Designing an antibody against a DUF985 protein

The target was a DUF985 domain-containing protein from Ignavibacteriota. Its site spanned helices, strands and loops, bringing together aromatic, polar and charged residues from early and late in the chain.

Target sequence: MKAEDWKKKLDLTPHPEGGYFKEVYRSNDFIKREGLPERYKSSRVFGTSIYFLLEGNQFSTFHKLESDETWHFYDGCSITIHMINQNGDYSFVRLGKSDDENEVLQFTIPRNTWFAAAPDNSESFSLVGCSVYPGFDFEDFKMGNQKELTEFFPQHQSLIKKFTKG

The binder was an antibody Fv, with its heavy and light chains each numbered sequentially.

Starting design: VH: EVQLVQSGAEVKKPGSSVKVSCKASGGTLSSILVSWVRQAPGQGLEWMGGYYRSFMSANYAQKFQGRVTITADESTSTAYMELSSLRSEDTAVYYCAREGDGDDDDDDDDDGPREYWGQGTLVTVSS VL: DIQMTQSPSSLSASVGDRVTITCRASQSSFHKLNWYQQKPGKAPKLLIYDMSSLQSGVPSRFSGSGSGTDFTLTISSLQPEDFATYYCQQYLWFVFTFGQGTKLEIK

The two are predicted to dock like this:
């Protein structure tokens, strides 16, 4: 299937970070603020999941969450997740179906990690599932500003310029 | 105490644009979301869009997509809403609303959202 | 956009009455629902957030309940200052939506 076929089949819509998404699960149960770690400012559902699609010419802009997020590879070409932890250390992971030891089917990005992603083939696409625990809330999301991130991590200036909008 | 002060009332002709400002005073500009909400005479509230600090961008209700632009200038603690191609149906009071970041408001007796509303700006569109 | 439908559009009641206002979402907004009160010439005031949590300074006679798509605001014993227009608002994702409002009038 091509990217356009998935967008129609899954009813995907544009996401502010880049690419296309659809929320397909949100828990009916929630945890009140008092039962959550102090970093959360309001209640949260137990979990959420989305479909997320990046075309080969797109990227997920560097962003950070207050919660862990698991990515599951579904279709297309392999996708690389680029990570900068709060100490400024770079690491990456590739999601894909090959038996390359460096490709995995799923990976959980720890909270408080700046991360970006792009398909490894600019003429293809990557379809993944993303799950967040406790569930996604825009209060927990911060998109990276190029100037601010470069000031925080000057050693990663080239990477940051590639995966931010400015 | 944080207060939101909006620009004054405006009278506009059909086809023109209006830009309404909303300035925070009495504190720092530390808002998760700045929303714009309008209310036509005798009608209900309509959410137009919001500027989300975490995305450094705005999202709009489908009805206003393509006609509204919402921006924020954190250096002046001012948000703006510009509505183009005005029609008589756009006659309304326009409100800004901010959801505050709890860190800046530091009020320990309130565990609910810190929400602030401007006084409203009447925009009249008449030929 | 998720559509929010309030019922009734208007309501006449007496001081001391129990009043119930309902709101239905076209898709589940889960617990991401607010209730607002608005008096003539004033900006809206938040009453209930997260479906059932009472905002600071709001009297305990106000309560919210619901599930997924169906939400209820209840005033257990109506007071003179409660005559106003009430709005629900969903805020699940990037686009918020108000209900059309329920005008509560003195009988």

Every structure and outcome described here was computed, and none was measured in an assay. The model could not place the starting design on the target with confidence.

1. The first candidate combined heavy Y52P in CDR-H2 with light F30E in CDR-L1, replacing aromatic residues whose contacts could not be assigned. It was inferior to the start by the score. Its placement was also uncertain, so no contact explained the drop.

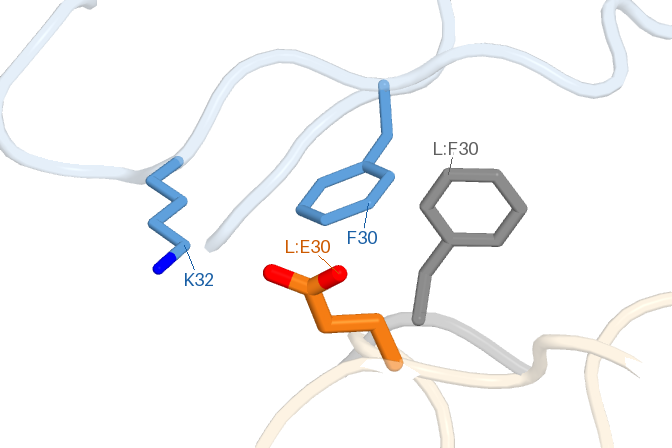
Light F30E near target F30 and K32, with the old binder laid onto the new pose, the old side chain gray, the new one orange and target residues blue. In every panel, a dashed line is a polar contact in that particular model; the description keeps to bonds found in a majority of the models.

2. Again from the start, heavy S54T added a methyl group in CDR-H2, and light F30S exchanged a ring for a small polar group. Neither old residue had known partners. Predicted binding hardly changed, the pose remained unresolved, and the start was retained.

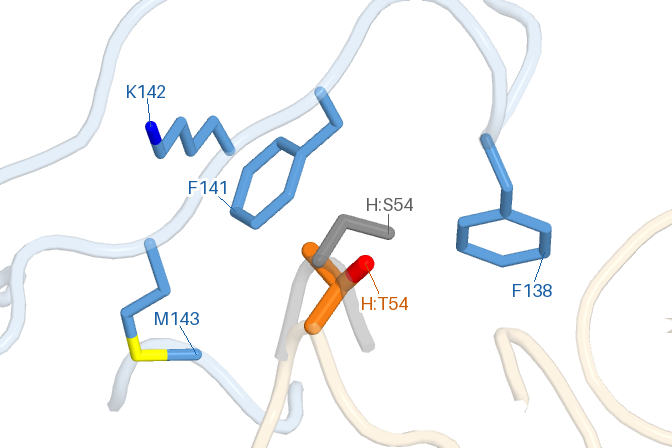
Heavy S54T near target F138, F141, K142 and M143.

3. Heavy F55D in CDR-H2 and light W93I in CDR-L3 removed other aromatic side chains, likewise without assignable contacts. This candidate was less likely to bind, by the model, and was dropped. Losing aromatic surface may have mattered, but there was no reliable pose to check.

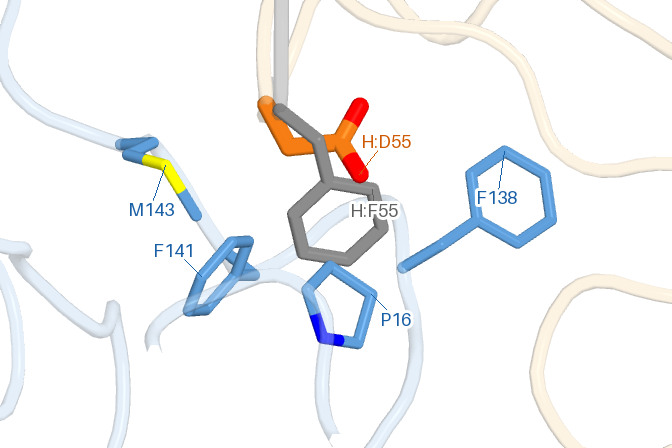
Heavy F55D near target P16, F138, F141 and M143.

4. Heavy P113I replaced a proline, its contacts unknown, late in the long, acidic CDR-H3. The mutation was predicted to strengthen binding greatly, and this became the best design so far. The antibody now had a credible pose, yet heavy I113 made no lasting contact with the target. The effect was probably indirect: proline restricts the backbone, and removing it may have let the loop adopt a more suitable shape.

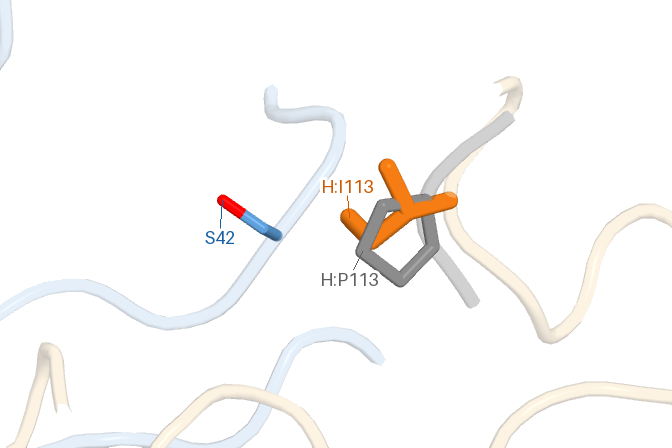
Heavy P113I near target S42.

5. On that background, heavy E99H changed a CDR-H3 glutamate that lay close to another negative charge, target E139. The modelled interface was about as good as before, and the mutation was not kept. The histidine found no steady partner, although light D50 settled against target S43. Removing the repulsion was apparently not enough.

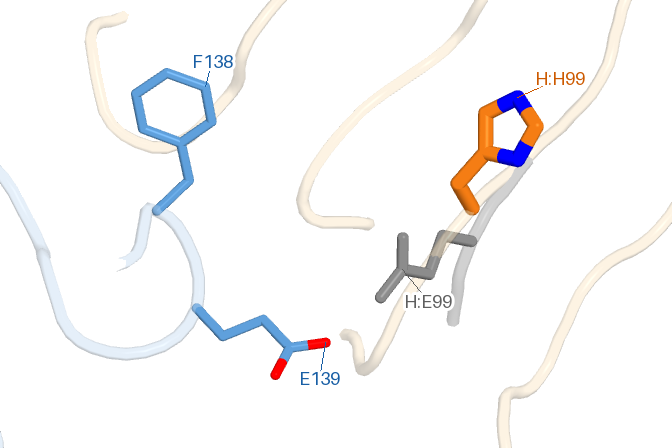
Heavy E99H near target F138 and E139.

6. Heavy L33A shortened a CDR-H1 leucine that grazed target F138, while heavy Y52H replaced a tyrosine resting against the same ring. The candidate was far inferior by the score, and its pose became uncertain. Smaller or more polar neighbors plausibly covered that hydrophobic ring poorly, though the loss could not be divided between the mutations.

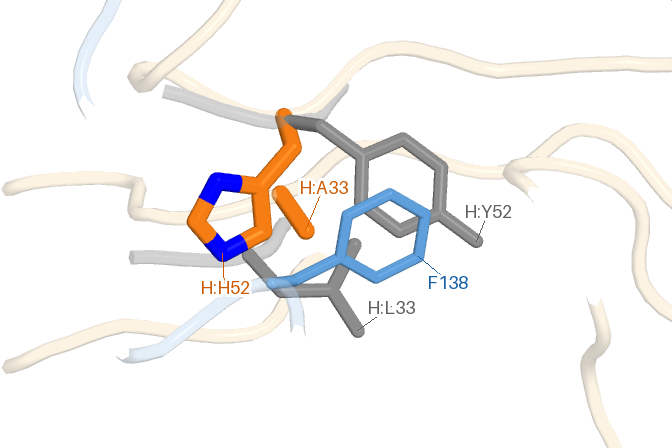
Heavy Y52H and L33A near target F138.

7. Next came heavy S54R with light D50V in CDR-L2. The serine had hydrogen-bonded to the backbone of target F138 and F141, leaned on F141, and paired backbone to backbone with target M143. The aspartate had hydrogen-bonded to both the backbone and side chain of target S43. Predicted binding weakened sharply, leaving no dependable pose. Arginine may have been too bulky, and valine's side chain cannot hydrogen-bond; either could have been responsible.

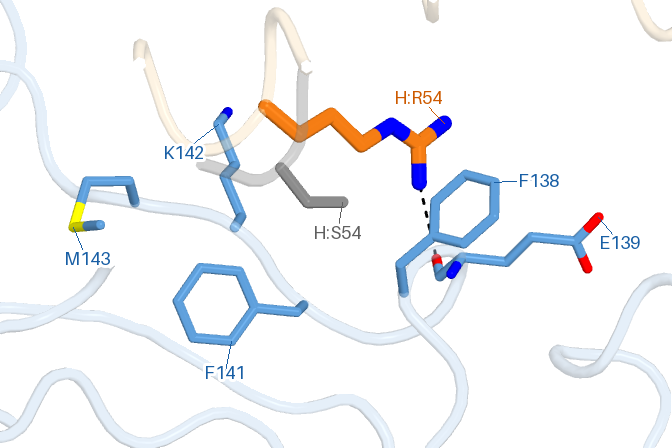
Heavy S54R near target F138, E139, F141, K142 and M143.

8. Light F30L replaced a phenylalanine that only brushed target S27 and N28. By the score this was roughly a tie, and phenylalanine stayed. The leucine had no persistent contact, while heavy D103 gained a salt bridge to target K41. In this design, the ring seemed to contribute little that leucine could not.

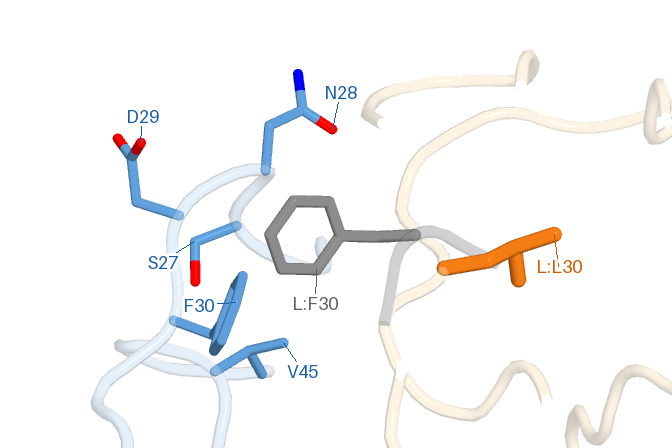
Light F30L near target S27, N28, D29, F30 and V45.

9. Heavy Y52K and M56I both altered CDR-H2, where the tyrosine met target F138 and the methionine lay against target M143 and N145. The model judged this candidate much less likely to bind and could no longer place it reliably. A charge beside the target's phenyl ring may have been costly, as may a branched side chain in place of flexible methionine.

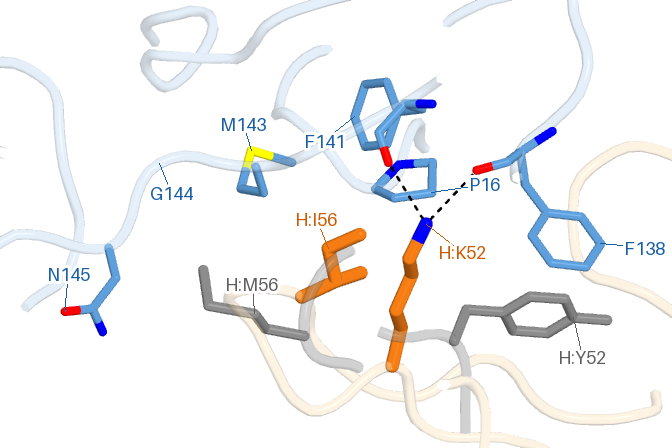
Heavy M56I and Y52K near target P16, F138, F141, M143, G144 and N145.

10. Heavy S54A removed the hydroxyl from the serine that bonded to the target backbone, and heavy F55L replaced a ring touching target P16, F138, F141 and M143. Predicted binding stayed about level, and neither mutation was carried forward. Alanine kept only the contact with target F141 and the backbone bond to M143, while leucine still reached target P16 and F141. Light F94 newly met target F138, perhaps offsetting the losses.

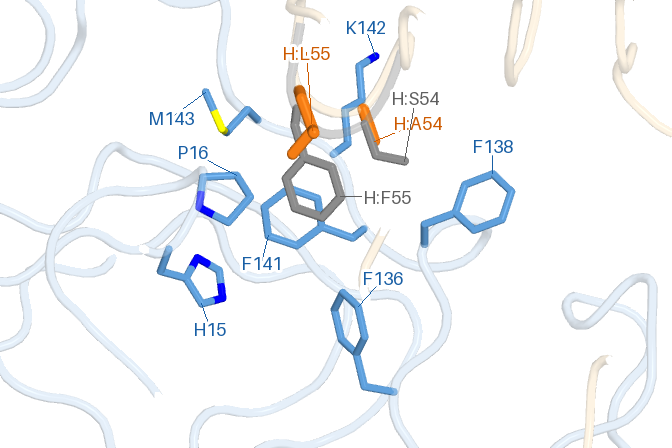
Heavy F55L and S54A near target H15, P16, F136, F138, F141, K142 and M143.

11. Heavy E99Y changed the glutamate beside target E139, and heavy I113T changed the isoleucine that lacked a steady partner. The modelled interface improved, making this the best design so far. Tyrosine lay against target E139 and hydrogen-bonded to it, threonine skimmed target K41, and light D50 nestled against target S43. Since histidine at heavy 99 had made little difference, turning repulsion into attraction was a plausible explanation, but the threonine may have contributed too.

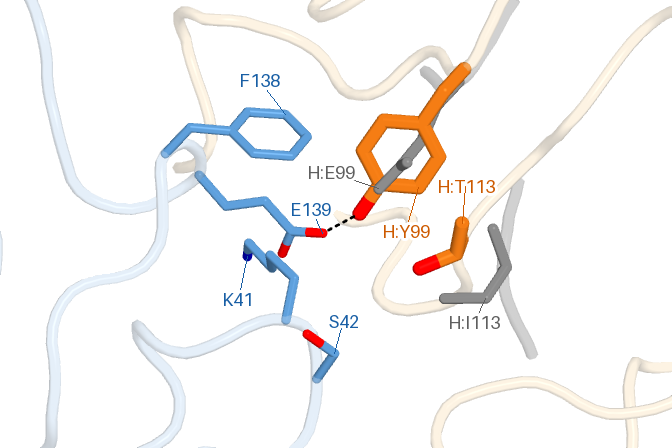
Heavy E99Y and I113T near target K41, S42, F138 and E139.

12. With both retained, heavy S57E lengthened a CDR-H2 residue that made only glancing contact with target P16. It was predicted to weaken binding. The glutamate made fuller contact with the proline, so contacts alone did not explain the result. Holding a charge against a nonpolar ring may have cost more than it returned.

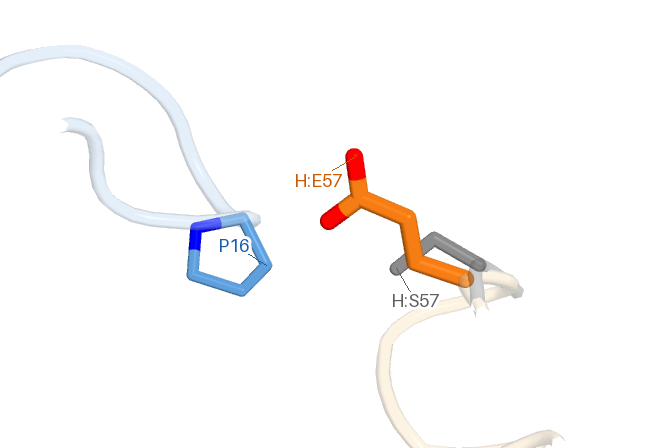
Heavy S57E near target P16.

13. Heavy D101S changed a CDR-H3 aspartate with no stable contact, and light F30G removed a ring that by now lay along target R26, S27 and N28. The modelled interface deteriorated. Neither new residue engaged the target. Packing was lost between heavy L33 and target F138, heavy Y99 and target E139, and light H31 and target S43, although light L92 and F94 gained contacts. Glycine may have loosened CDR-L1, but its effect was not isolated.

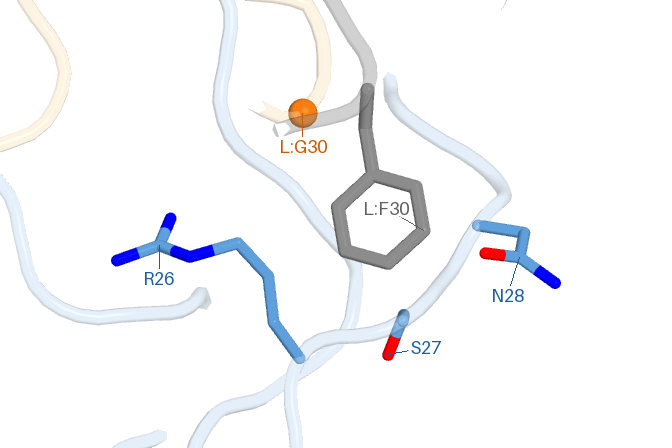
Light F30G near target R26, S27 and N28.

14. Heavy M56R replaced the methionine against target M143 and N145, and heavy D111W replaced a CDR-H3 aspartate that just reached target K41. The pair was inferior by the score. Tryptophan rested on the lysine, but arginine retained only target N145. Losing the hydrophobic contact between the methionines was one possible cause, and losing an acid near the lysine was another.

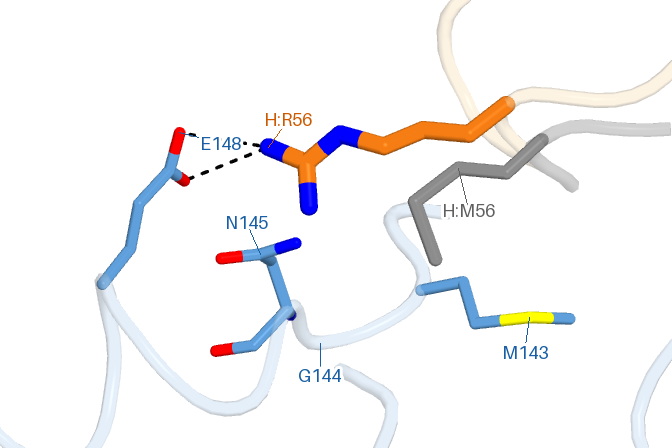
Heavy M56R near target M143, G144, N145 and E148.

15. Heavy Y52G, on its own, removed the side chain lying against target F138. Binding became less likely, by the model. Glycine offered no steady contact, heavy S54 lost its bond to the backbone of target F138, and light H31 lost its packing against target S43. New contacts from heavy Y99 and light L92 did not compensate. The tyrosine probably both covered the target ring and helped position its own neighbors.

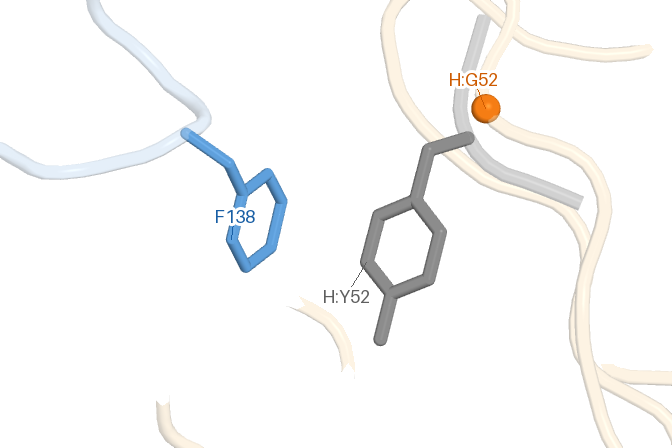
Heavy Y52G near target F138.

16. Heavy S54N replaced the serine bonded to the backbone of target F138, F141 and M143, and heavy D101F replaced the unengaged aspartate. This candidate was far superior by the score and was kept. Asparagine preserved those bonds, though not the packing against target F141, and phenylalanine lay against target K41. Light F96 joined the residues around target F138, while heavy F55 let go of target M143. An amide suits exposed backbone, and a ring suits lysine's hydrocarbon stem, so either mutation or both could have produced the gain.

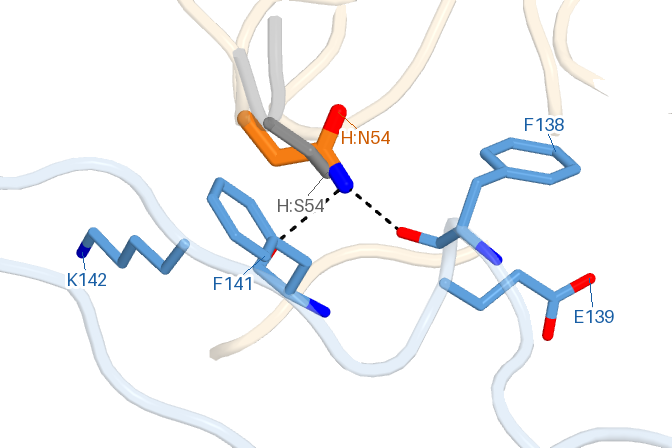
Heavy S54N near target F138, E139, F141 and K142.

That candidate was the best overall. It carried heavy S54N, E99Y, D101F and P113T with an unchanged light chain, and the model rated it far more likely to bind than the start.

Final design: VH: EVQLVQSGAEVKKPGSSVKVSCKASGGTLSSILVSWVRQAPGQGLEWMGGYYRNFMSANYAQKFQGRVTITADESTSTAYMELSSLRSEDTAVYYCARYGFGDDDDDDDDDGTREYWGQGTLVTVSS VL: DIQMTQSPSSLSASVGDRVTITCRASQSSFHKLNWYQQKPGKAPKLLIYDMSSLQSGVPSRFSGSGSGTDFTLTISSLQPEDFATYYCQQYLWFVFTFGQGTKLEIK

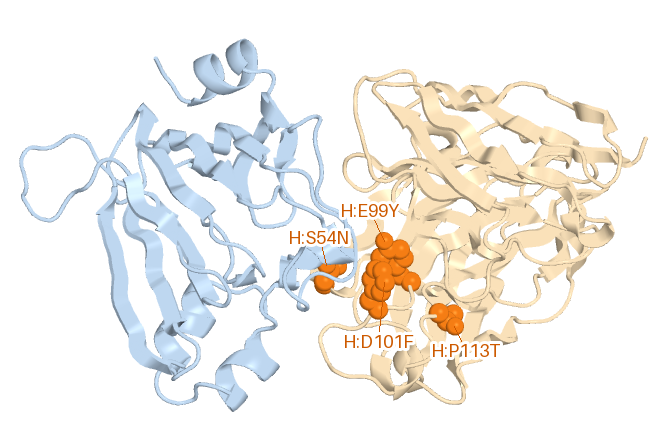
The whole final complex, with the target pale blue, the binder pale orange and side chains that differ from the start as orange spheres.

So what did this target want? The predictions favored a hydrophobic enclosure for target F138, supplied by heavy I32, L33, Y52, F55 and Y99 and light Y91 and F96. Beside it, they favored a compact hydrogen-bonding residue at heavy 54 and methionine at heavy 56. In CDR-H3 they favored no proline at heavy 113 and, on evidence from paired mutations, tyrosine at heavy 99 facing target E139 and a ring at heavy 101 against target K41.

Around that core, the final model had salt bridges from heavy D103 to target K142 and from light K32 to target D137, hydrogen bonds from light H31 and D50 to target S43, and light W93 against target F21, E23 and F136. The predictions argued against stripping the ring from heavy 52 or putting an acid at heavy 57. Less certainly, because those mutations came in pairs, they also disfavored arginine at heavy 54 or 56, glycine at light 30 and a nonpolar residue at light 50.